Student: The target is a bacterial DUF2202 domain-containing protein, and the starting design is a 69-residue minibinder. How does it sit on the target?

Target sequence: MLEKLKQALEEALDDEYKARATYQLVLQKFGEIRPFVNIIQSEERHIQALFSLFQKYQIPIPIDTWKDRVEMPDSVLSACEAGVQAEIENGEMYERLLAMTEEYPDVQRVFLNLQRASQQNHLRAFQRCVQQSRDPEFPIRGRRGRRQHRGGRGCRRQHCC

Starting design: DAAAEQMAEFLEQLARFLAEGRSFSERQLRYLRQQADSYSPGLSPPRRRELRRRFRRLLRENGFDDFAQ

Here is the predicted structure of the unmutated complex.
Amino acid sequence: MLEKLKQALEEALDDEYKARATYQLVLQKFGEIRPFVNIIQSEERHIQALFSLFQKYQIPIPIDTWKDRVEMPDSVLSACEAGVQAEIENGEMYERLLAMTEEYPDVQRVFLNLQRASQQNHLRAFQRCVQQSRDPEFPIRGRRGRRQHRGGRGCRRQHCC
Amino acid sequence: DAAAEQMAEFLEQLARFLAEGRSFSERQLRYLRQQADSYSPGLSPPRRRELRRRFRRLLRENGFDDFAQ
């Protein structure tokens, strides 16, 4: 029946909605910083891909209700650390959702693409953010080494989803 | 036909949230419009105009006139 498919699509979409709301808060507090500015655009594309599956299978699309349910991180470092954890959990979620939807090759393809984007692009971007935020050459306060712009590679990939 | 039913269901969900007195930020209203627009490829032009008119009316009736323009 479609019950497992409906559950899987709703779980995937809810996770994307939560990520979008969380990253919007980060951008609101800290500005249009990488990797968040790039990754939120990827989350928007993932949401549209999921919408297409809901529409194909005539499953009602839930409204995003995450606005007031996400917590503001205290710092860019803590936001990136939370991003690493969220992407790890996202990869584990898709392993379970893929097992639930083996009868639907089109859904499988979308979920695999989203899992790959999460594990190969988003996770790596957040890990680089954590590494760069812990680098003593990063400008924490009045630090004037030459290093702060030499290490700007971590978020320069606009093609990572 | 199926897209029209899905958009009507979306409008019913939205109406229930608004009846509960729920407020929406300008960003949330943009997301709602994006969701409303997602049904457009499956709608004939007359149904698209009808359902978009219903969406705008629902927003106006609940105090979101600036977004409905």

Tutor: It has no position that the prediction trusts. Every structure and outcome here is computed, and none is measured in a lab. Each trial modifies the best design so far, the reference, and is compared with it.

Student: What does p.Gln35Tyr do, in the binder's second helix?

Tutor: The modelled interaction gets weaker. A large aromatic side chain replaces a flexible amide, but neither version docks reliably, so no contact explains the difference.

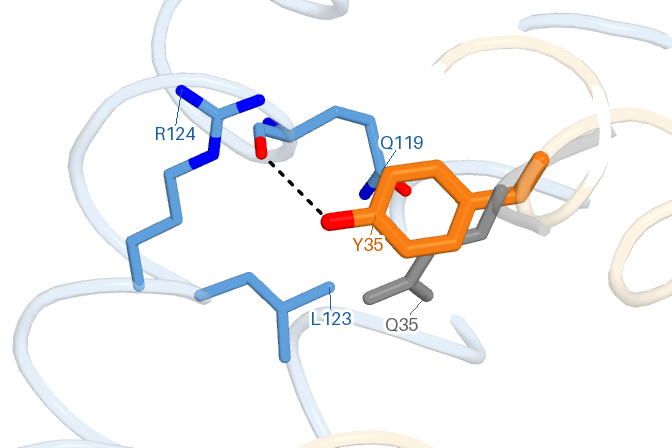
Close-up of p.Gln35Tyr near target Gln119, Leu123 and Arg124, with the old binder laid onto the new pose, the old side chain gray, the new one orange and target residues blue. Each close-up shows one of several predicted models, with close polar atoms joined by dashes; the discussion ignores those that don't recur across predictions.

Student: And p.Phe17Trp/p.Arg22Glu/p.Ser23Gly/p.Tyr31Trp?

Tutor: That also weakens the modelled interaction. Both of the first two helices get a bulkier ring, while the loop between them has a charge reversed and gains flexibility. The placement stays uncertain.

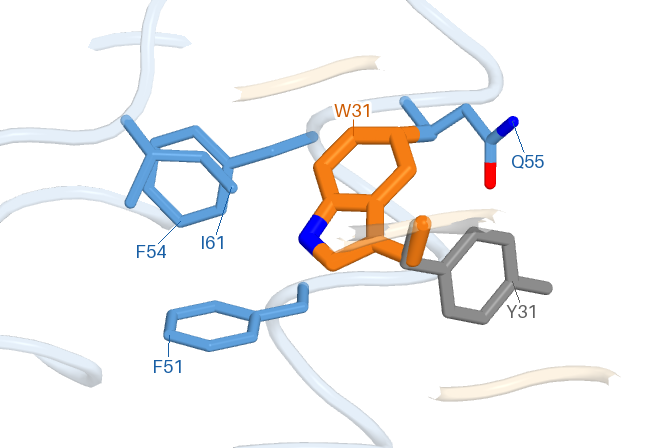
Close-up of p.Tyr31Trp near target Phe51, Phe54, Gln55 and Ile61, with the old binder laid onto the new pose.

Student: What about p.Phe17Trp/p.Arg27Ser?

Tutor: The modelled interaction is weaker. The larger ring now accompanies the loss of a long, positive side chain from helix 2, and there are still no dependable contacts to interpret.

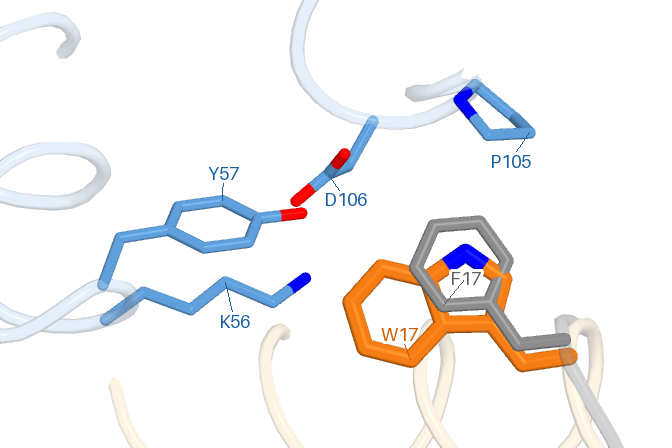
Close-up of p.Phe17Trp near target Lys56, Tyr57, Pro105 and Asp106, with the old binder laid onto the new pose.

Student: How does p.Gln6Tyr/p.Gln13Arg fare?

Tutor: It gives a weaker modelled interaction. Adding a ring and a positive charge to helix 1 leaves the binder without a settled site.

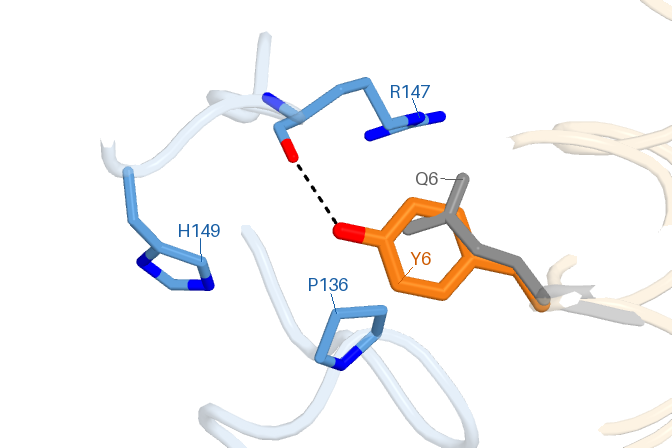
Close-up of p.Gln6Tyr near target Pro136, Arg147 and His149, with the old binder laid onto the new pose.

Student: And p.Gln13Asn/p.Tyr39Trp?

Tutor: Again the modelled interaction weakens. The helix 1 amide gets shorter and a helix 2 ring gets larger, with no clear docking to show which matters.

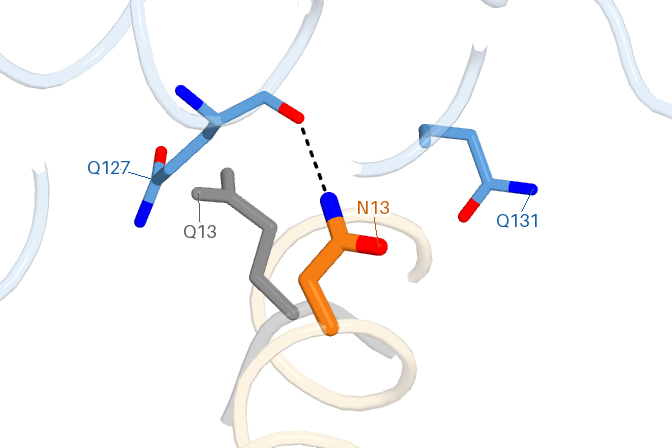
Close-up of p.Gln13Asn near target Gln127 and Gln131, with the old binder laid onto the new pose.

Student: What happens with p.Phe17Leu/p.Ser25Glu/p.Gln28Met?

Tutor: The modelled interaction comes out weaker. Helix 1 loses a ring, the loop gains an acid and helix 2 loses an amide. The position remains unresolved, so the starting design is still the reference.

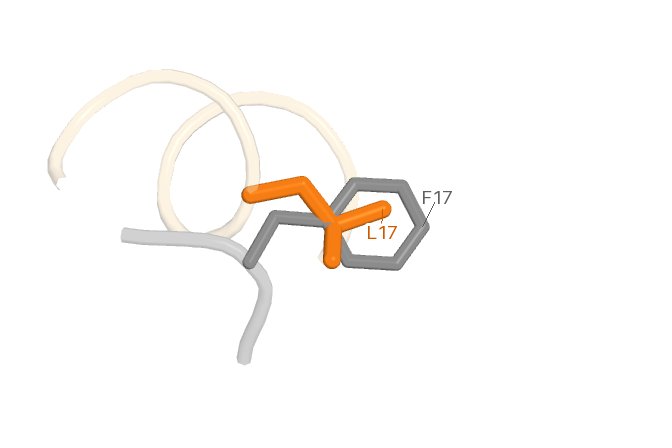
Close-up of p.Phe17Leu, with the old binder laid onto the new pose and no target residue close enough to draw.

Student: What does p.Ser25Asp do in that loop?

Tutor: The modelled interaction gets stronger, and this becomes the reference. The binder now has a credible position, with Asp25 just brushing target Lys67. Opposite charges may help, and aspartate is good at capping the start of a helix, here helix 2. So faint a contact hardly explains the gain alone, and the earlier glutamate, with its companions, brought no such benefit.

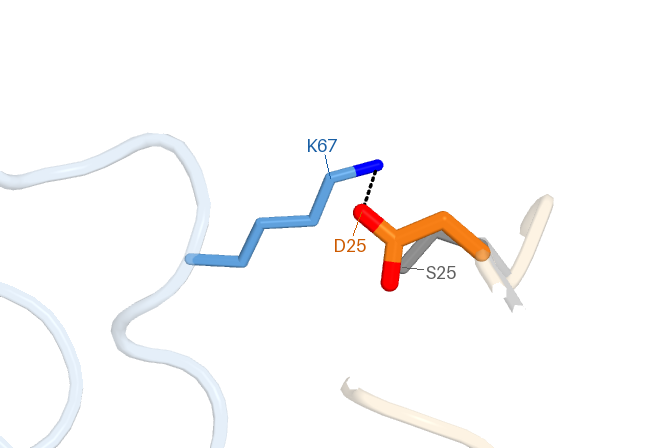
Close-up of p.Ser25Asp with target Lys67.

Student: What about p.Gln13Phe/p.Arg27Asn/p.Gln28Glu/p.Tyr31His?

Tutor: The modelled interaction weakens, and the docking becomes uncertain again. In the reference, binder Gln13 hydrogen-bonds to the backbone of target Ile61 and Ile63, and rests against Ile63. On helix 2, binder Arg27, Gln28 and Tyr31 lie against target Gln24, Lys67 and Arg20, respectively. Phenylalanine cannot make the side-chain hydrogen bonds of Gln13, but with four contacting residues changed, that is only one possible cause.

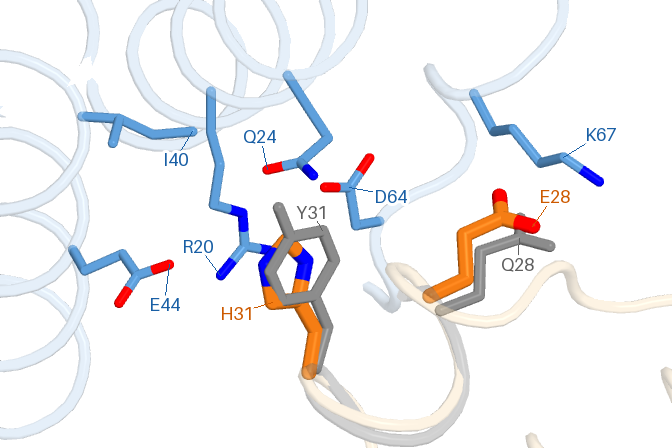
Close-up of p.Tyr31His/p.Gln28Glu near target Arg20, Gln24, Ile40, Glu44, Asp64 and Lys67, with the variant laid onto the earlier design's pose.

Student: And p.Gln6Leu/p.Gln13Ala/p.Ser38Val/p.Asn62His?

Tutor: The modelled interaction is much weaker, with no reliable placement. Binder Gln6 only grazes the target around Gln58, and binder Asn62, in helix 3, has no lasting contact. However, alanine removes the hydrogen bonding of Gln13, and valine removes the hydroxyl with which binder Ser38 bonds to target Gln55. Those polar losses are plausible causes, though neither is isolated.

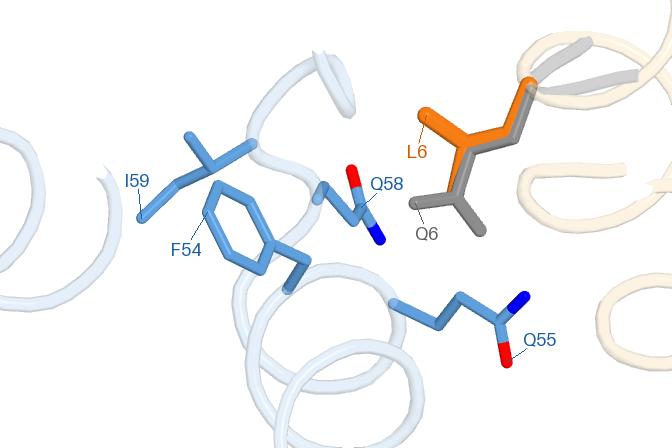
Close-up of p.Gln6Leu near target Phe54, Gln55, Gln58 and Ile59, with the variant laid onto the earlier design's pose.

Student: What does p.Gln35Phe do by itself?

Tutor: It weakens the modelled interaction sharply, and the binder loses its defined position. Binder Gln35 lies against target Phe51 and hydrogen-bonds to the backbone of target Ile61. Phenylalanine gives up that bond and adds a broad, rigid ring, which may be too bulky for this spot.

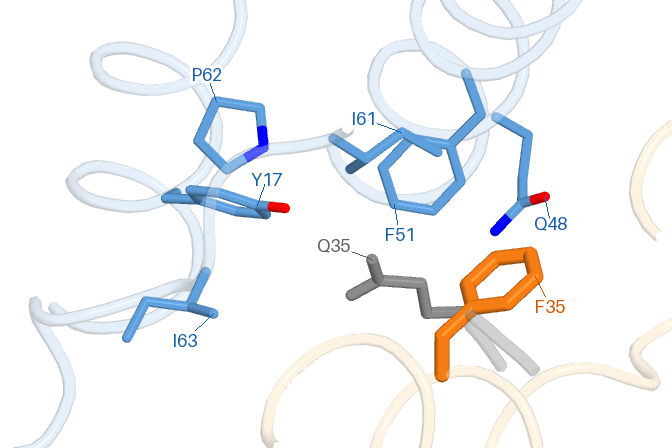
Close-up of p.Gln35Phe with target Tyr17, Gln48, Phe51, Ile61, Pro62 and Ile63.

Student: How about p.Phe17Tyr/p.Glu26Arg?

Tutor: The modelled interaction gets much stronger, and both substitutions enter the reference. Binder Phe17 touches target Ile63, while tyrosine keeps that contact and also reaches target Thr65. A ring with a polar tip plausibly suits this pairing of a greasy and a hydroxyl-bearing residue. Binder position 26, in helix 2, has no persistent contact either way, but its charge reversal could still contribute.

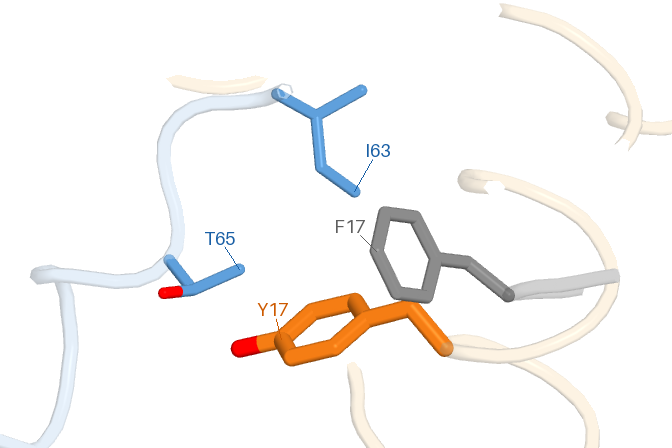
Close-up of p.Phe17Tyr with target Ile63 and Thr65.

Student: What comes of p.Leu14Phe/p.Tyr17Lys/p.Arg27Gln/p.Gln35Phe?

Tutor: A much weaker modelled interaction, and no trustworthy docking. The binder loses the ring that covers target Ile63 and Thr65, and the arginine beside target Gln24. Binder Leu14, which skims Ile63, becomes bulkier. Since p.Gln35Phe is damaging alone, this says little about the other substitutions.

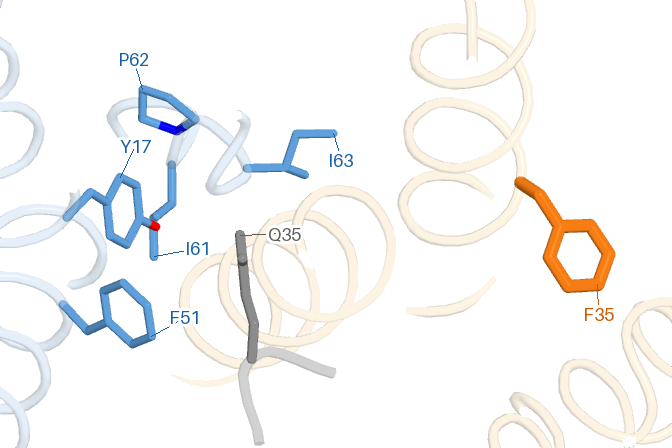
Close-up of p.Gln35Phe near target Tyr17, Phe51, Ile61, Pro62 and Ile63, with the variant laid onto the earlier design's pose.

Student: And p.Ala2Lys/p.Tyr31Asn/p.Gln35Ile/p.Pro41Arg?

Tutor: This strengthens the modelled interaction and becomes the reference. Binder Ile35 trades the backbone hydrogen bond for packing against both target Phe51 and Ile61. That suggests the bond is dispensable, and that a compact hydrophobic side chain fits better than a ring. Binder Tyr31 lay against target Arg20 and bonded to Glu44, whereas Asn31 bonds to Arg20 and touches Phe51. Binder Lys2 meets target Gln58 as the alanine did, and position 41, in helix 2, still has no regular partner.

The whole binder also shifts. Its Gln6 leaves target Gln55 and moves its hydrogen bond from the Ile59 backbone to that of Gln58, and its Gln13 loses the bond to Ile61. In the binder's loop, Arg22 reaches target Thr65 and Ser23 bonds to target Lys67. The credit belongs to the combination.

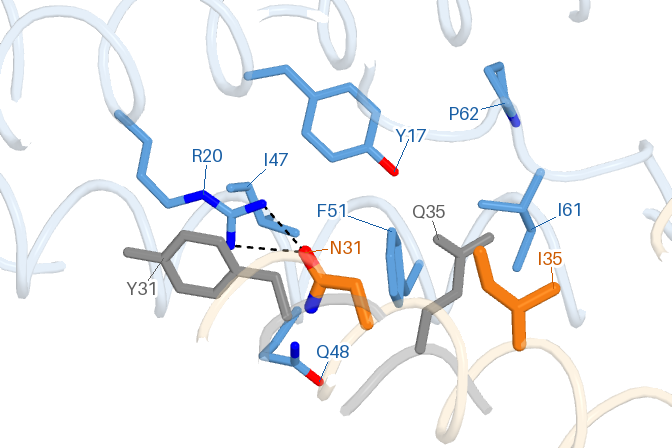
Close-up of p.Tyr31Asn/p.Gln35Ile with target Tyr17, Arg20, Ile47, Gln48, Phe51, Ile61 and Pro62.

Student: What about p.Asp1Ser/p.Gln6Leu/p.Leu51Phe?

Tutor: The modelled interaction grows stronger, and all three are carried forward. Binder Leu6 gives up the glutamine's bond to the target Gln58 backbone and settles against target Pro60, a natural nonpolar partner. Binder position 1, at the chain's start, and position 51, in helix 3, make no consistent contact before or after. Meanwhile binder Arg22 leaves target Thr65, and binder Ser23 loses a backbone bond to target Asp68.

Leu6 is the likeliest contributor, though it is not isolated. It also appeared in a much weaker variant, so its companions and the surrounding pose seem to matter.

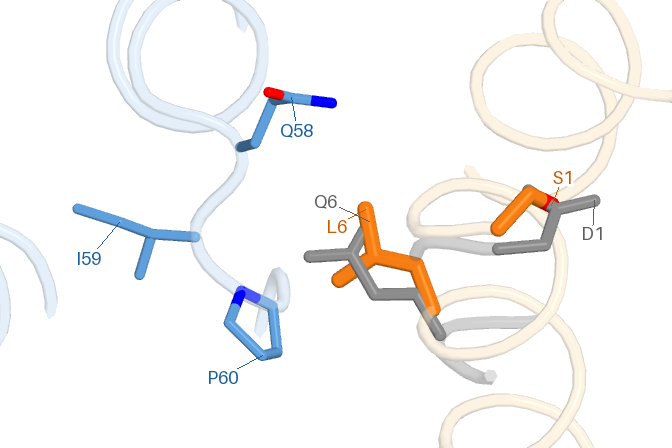
Close-up of p.Gln6Leu/p.Asp1Ser with target Gln58, Ile59 and Pro60.

Student: How does p.Lys2Gln/p.Leu6Glu/p.Ile35Arg fare?

Tutor: The modelled interaction becomes far weaker, and the placement is no longer dependable. Binder Lys2, beside target Gln58, loses its charge. Probably more important, charged side chains replace the leucine on target Pro60 and the isoleucine on target Phe51 and Ile61. Those nonpolar surfaces offer little to compensate for taking a charge out of water.

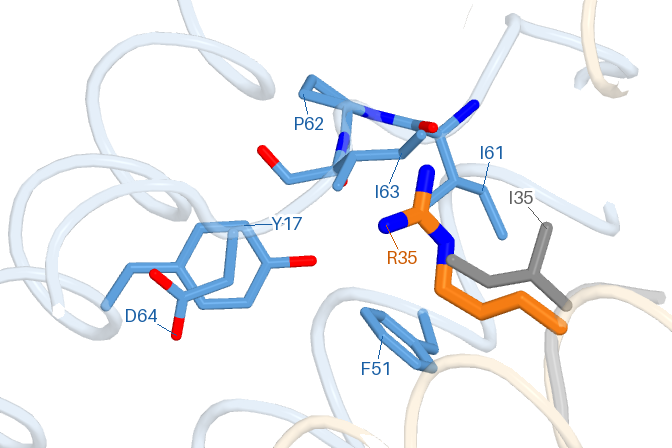
Close-up of p.Ile35Arg near target Tyr17, Phe51, Ile61, Pro62, Ile63 and Asp64, with the variant laid onto the earlier design's pose.

Student: And p.Ala3Pro/p.Ser38Val/p.Leu58Val?

Tutor: Here the modelled interaction is much weaker, although the binder stays docked. Binder Val38 touches target Phe51, Gln55 and Ile61, but a backbone bond to Gln55 replaces the one from the serine side chain. Binder Gln13 gains contact with target Pro62 and a bond to the Ile63 backbone. Binder Phe24 leaves target Ile63, and binder Arg27 trades target Ile40 and Glu44 for Gln24.

Binder positions 3 and 58 have no stable target contact, yet proline can disturb helix 1 and valine may loosen helix 3. Any of the three could be responsible, and the added packing at position 38 does not make up for it.

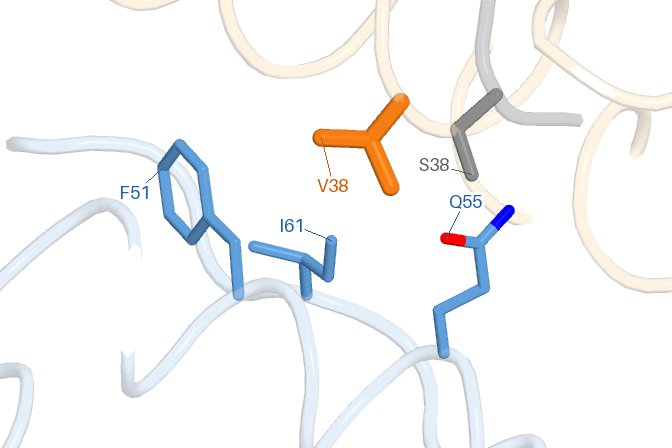
Close-up of p.Ser38Val with target Phe51, Gln55 and Ile61.

Student: Which design is best overall?

Tutor: The reference reached with p.Asp1Ser/p.Gln6Leu/p.Leu51Phe. It also carries p.Ser25Asp, p.Phe17Tyr/p.Glu26Arg and p.Ala2Lys/p.Tyr31Asn/p.Gln35Ile/p.Pro41Arg. Its modelled interaction is much stronger than the starting design's, and its interface is predicted with confidence.

Final design: SKAAELMAEFLEQLARYLAEGRSFDRRQLRNLRQIADSYSRGLSPPRRREFRRRFRRLLRENGFDDFAQ

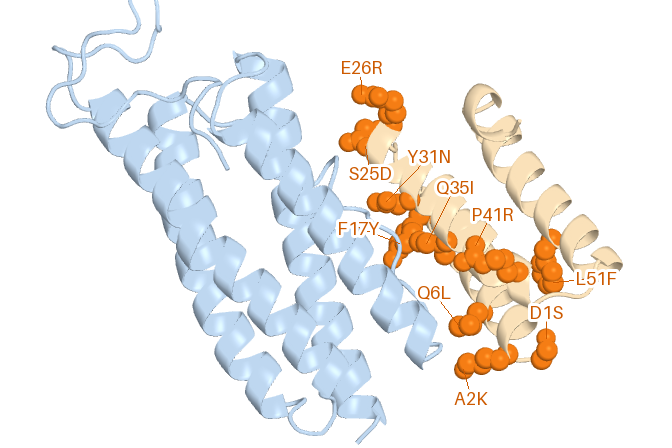
The whole final complex, with the target pale blue, the binder pale orange and side chains that differ from the start as orange spheres.

Student: So what does this target want from a binder?

Tutor: The predictions favor nonpolar cover for the target's loop around Pro60 to Ile63 and for its helical Phe51. Binder Phe10, Gln13, Leu14, Phe24 and Leu32 gather around Ile63. Leucine at binder position 6 suits Pro60, a compact hydrophobe at 35 suits Phe51 and Ile61, and tyrosine at 17 reaches Thr65.

Around that patch, they favor polar partners. Binder Arg27 forms a salt bridge with target Glu44 and a hydrogen bond with Gln24. Binder Gln28, Asn31, Gln34 and Ser38 bond to target Asp64, Arg20, Gln48 and Gln55, respectively, and binder Tyr39 bonds to the Ile61 backbone. Binder Ser23 and Asp25 meet target Lys67, though binder Arg22 remains close to the like-charged target Arg69.

They disfavor an aromatic ring at binder position 35. Less certainly, because the substitutions come in groups, they disfavor charges at 6 and 35, valine at 38, and replacing Gln13 or Arg27.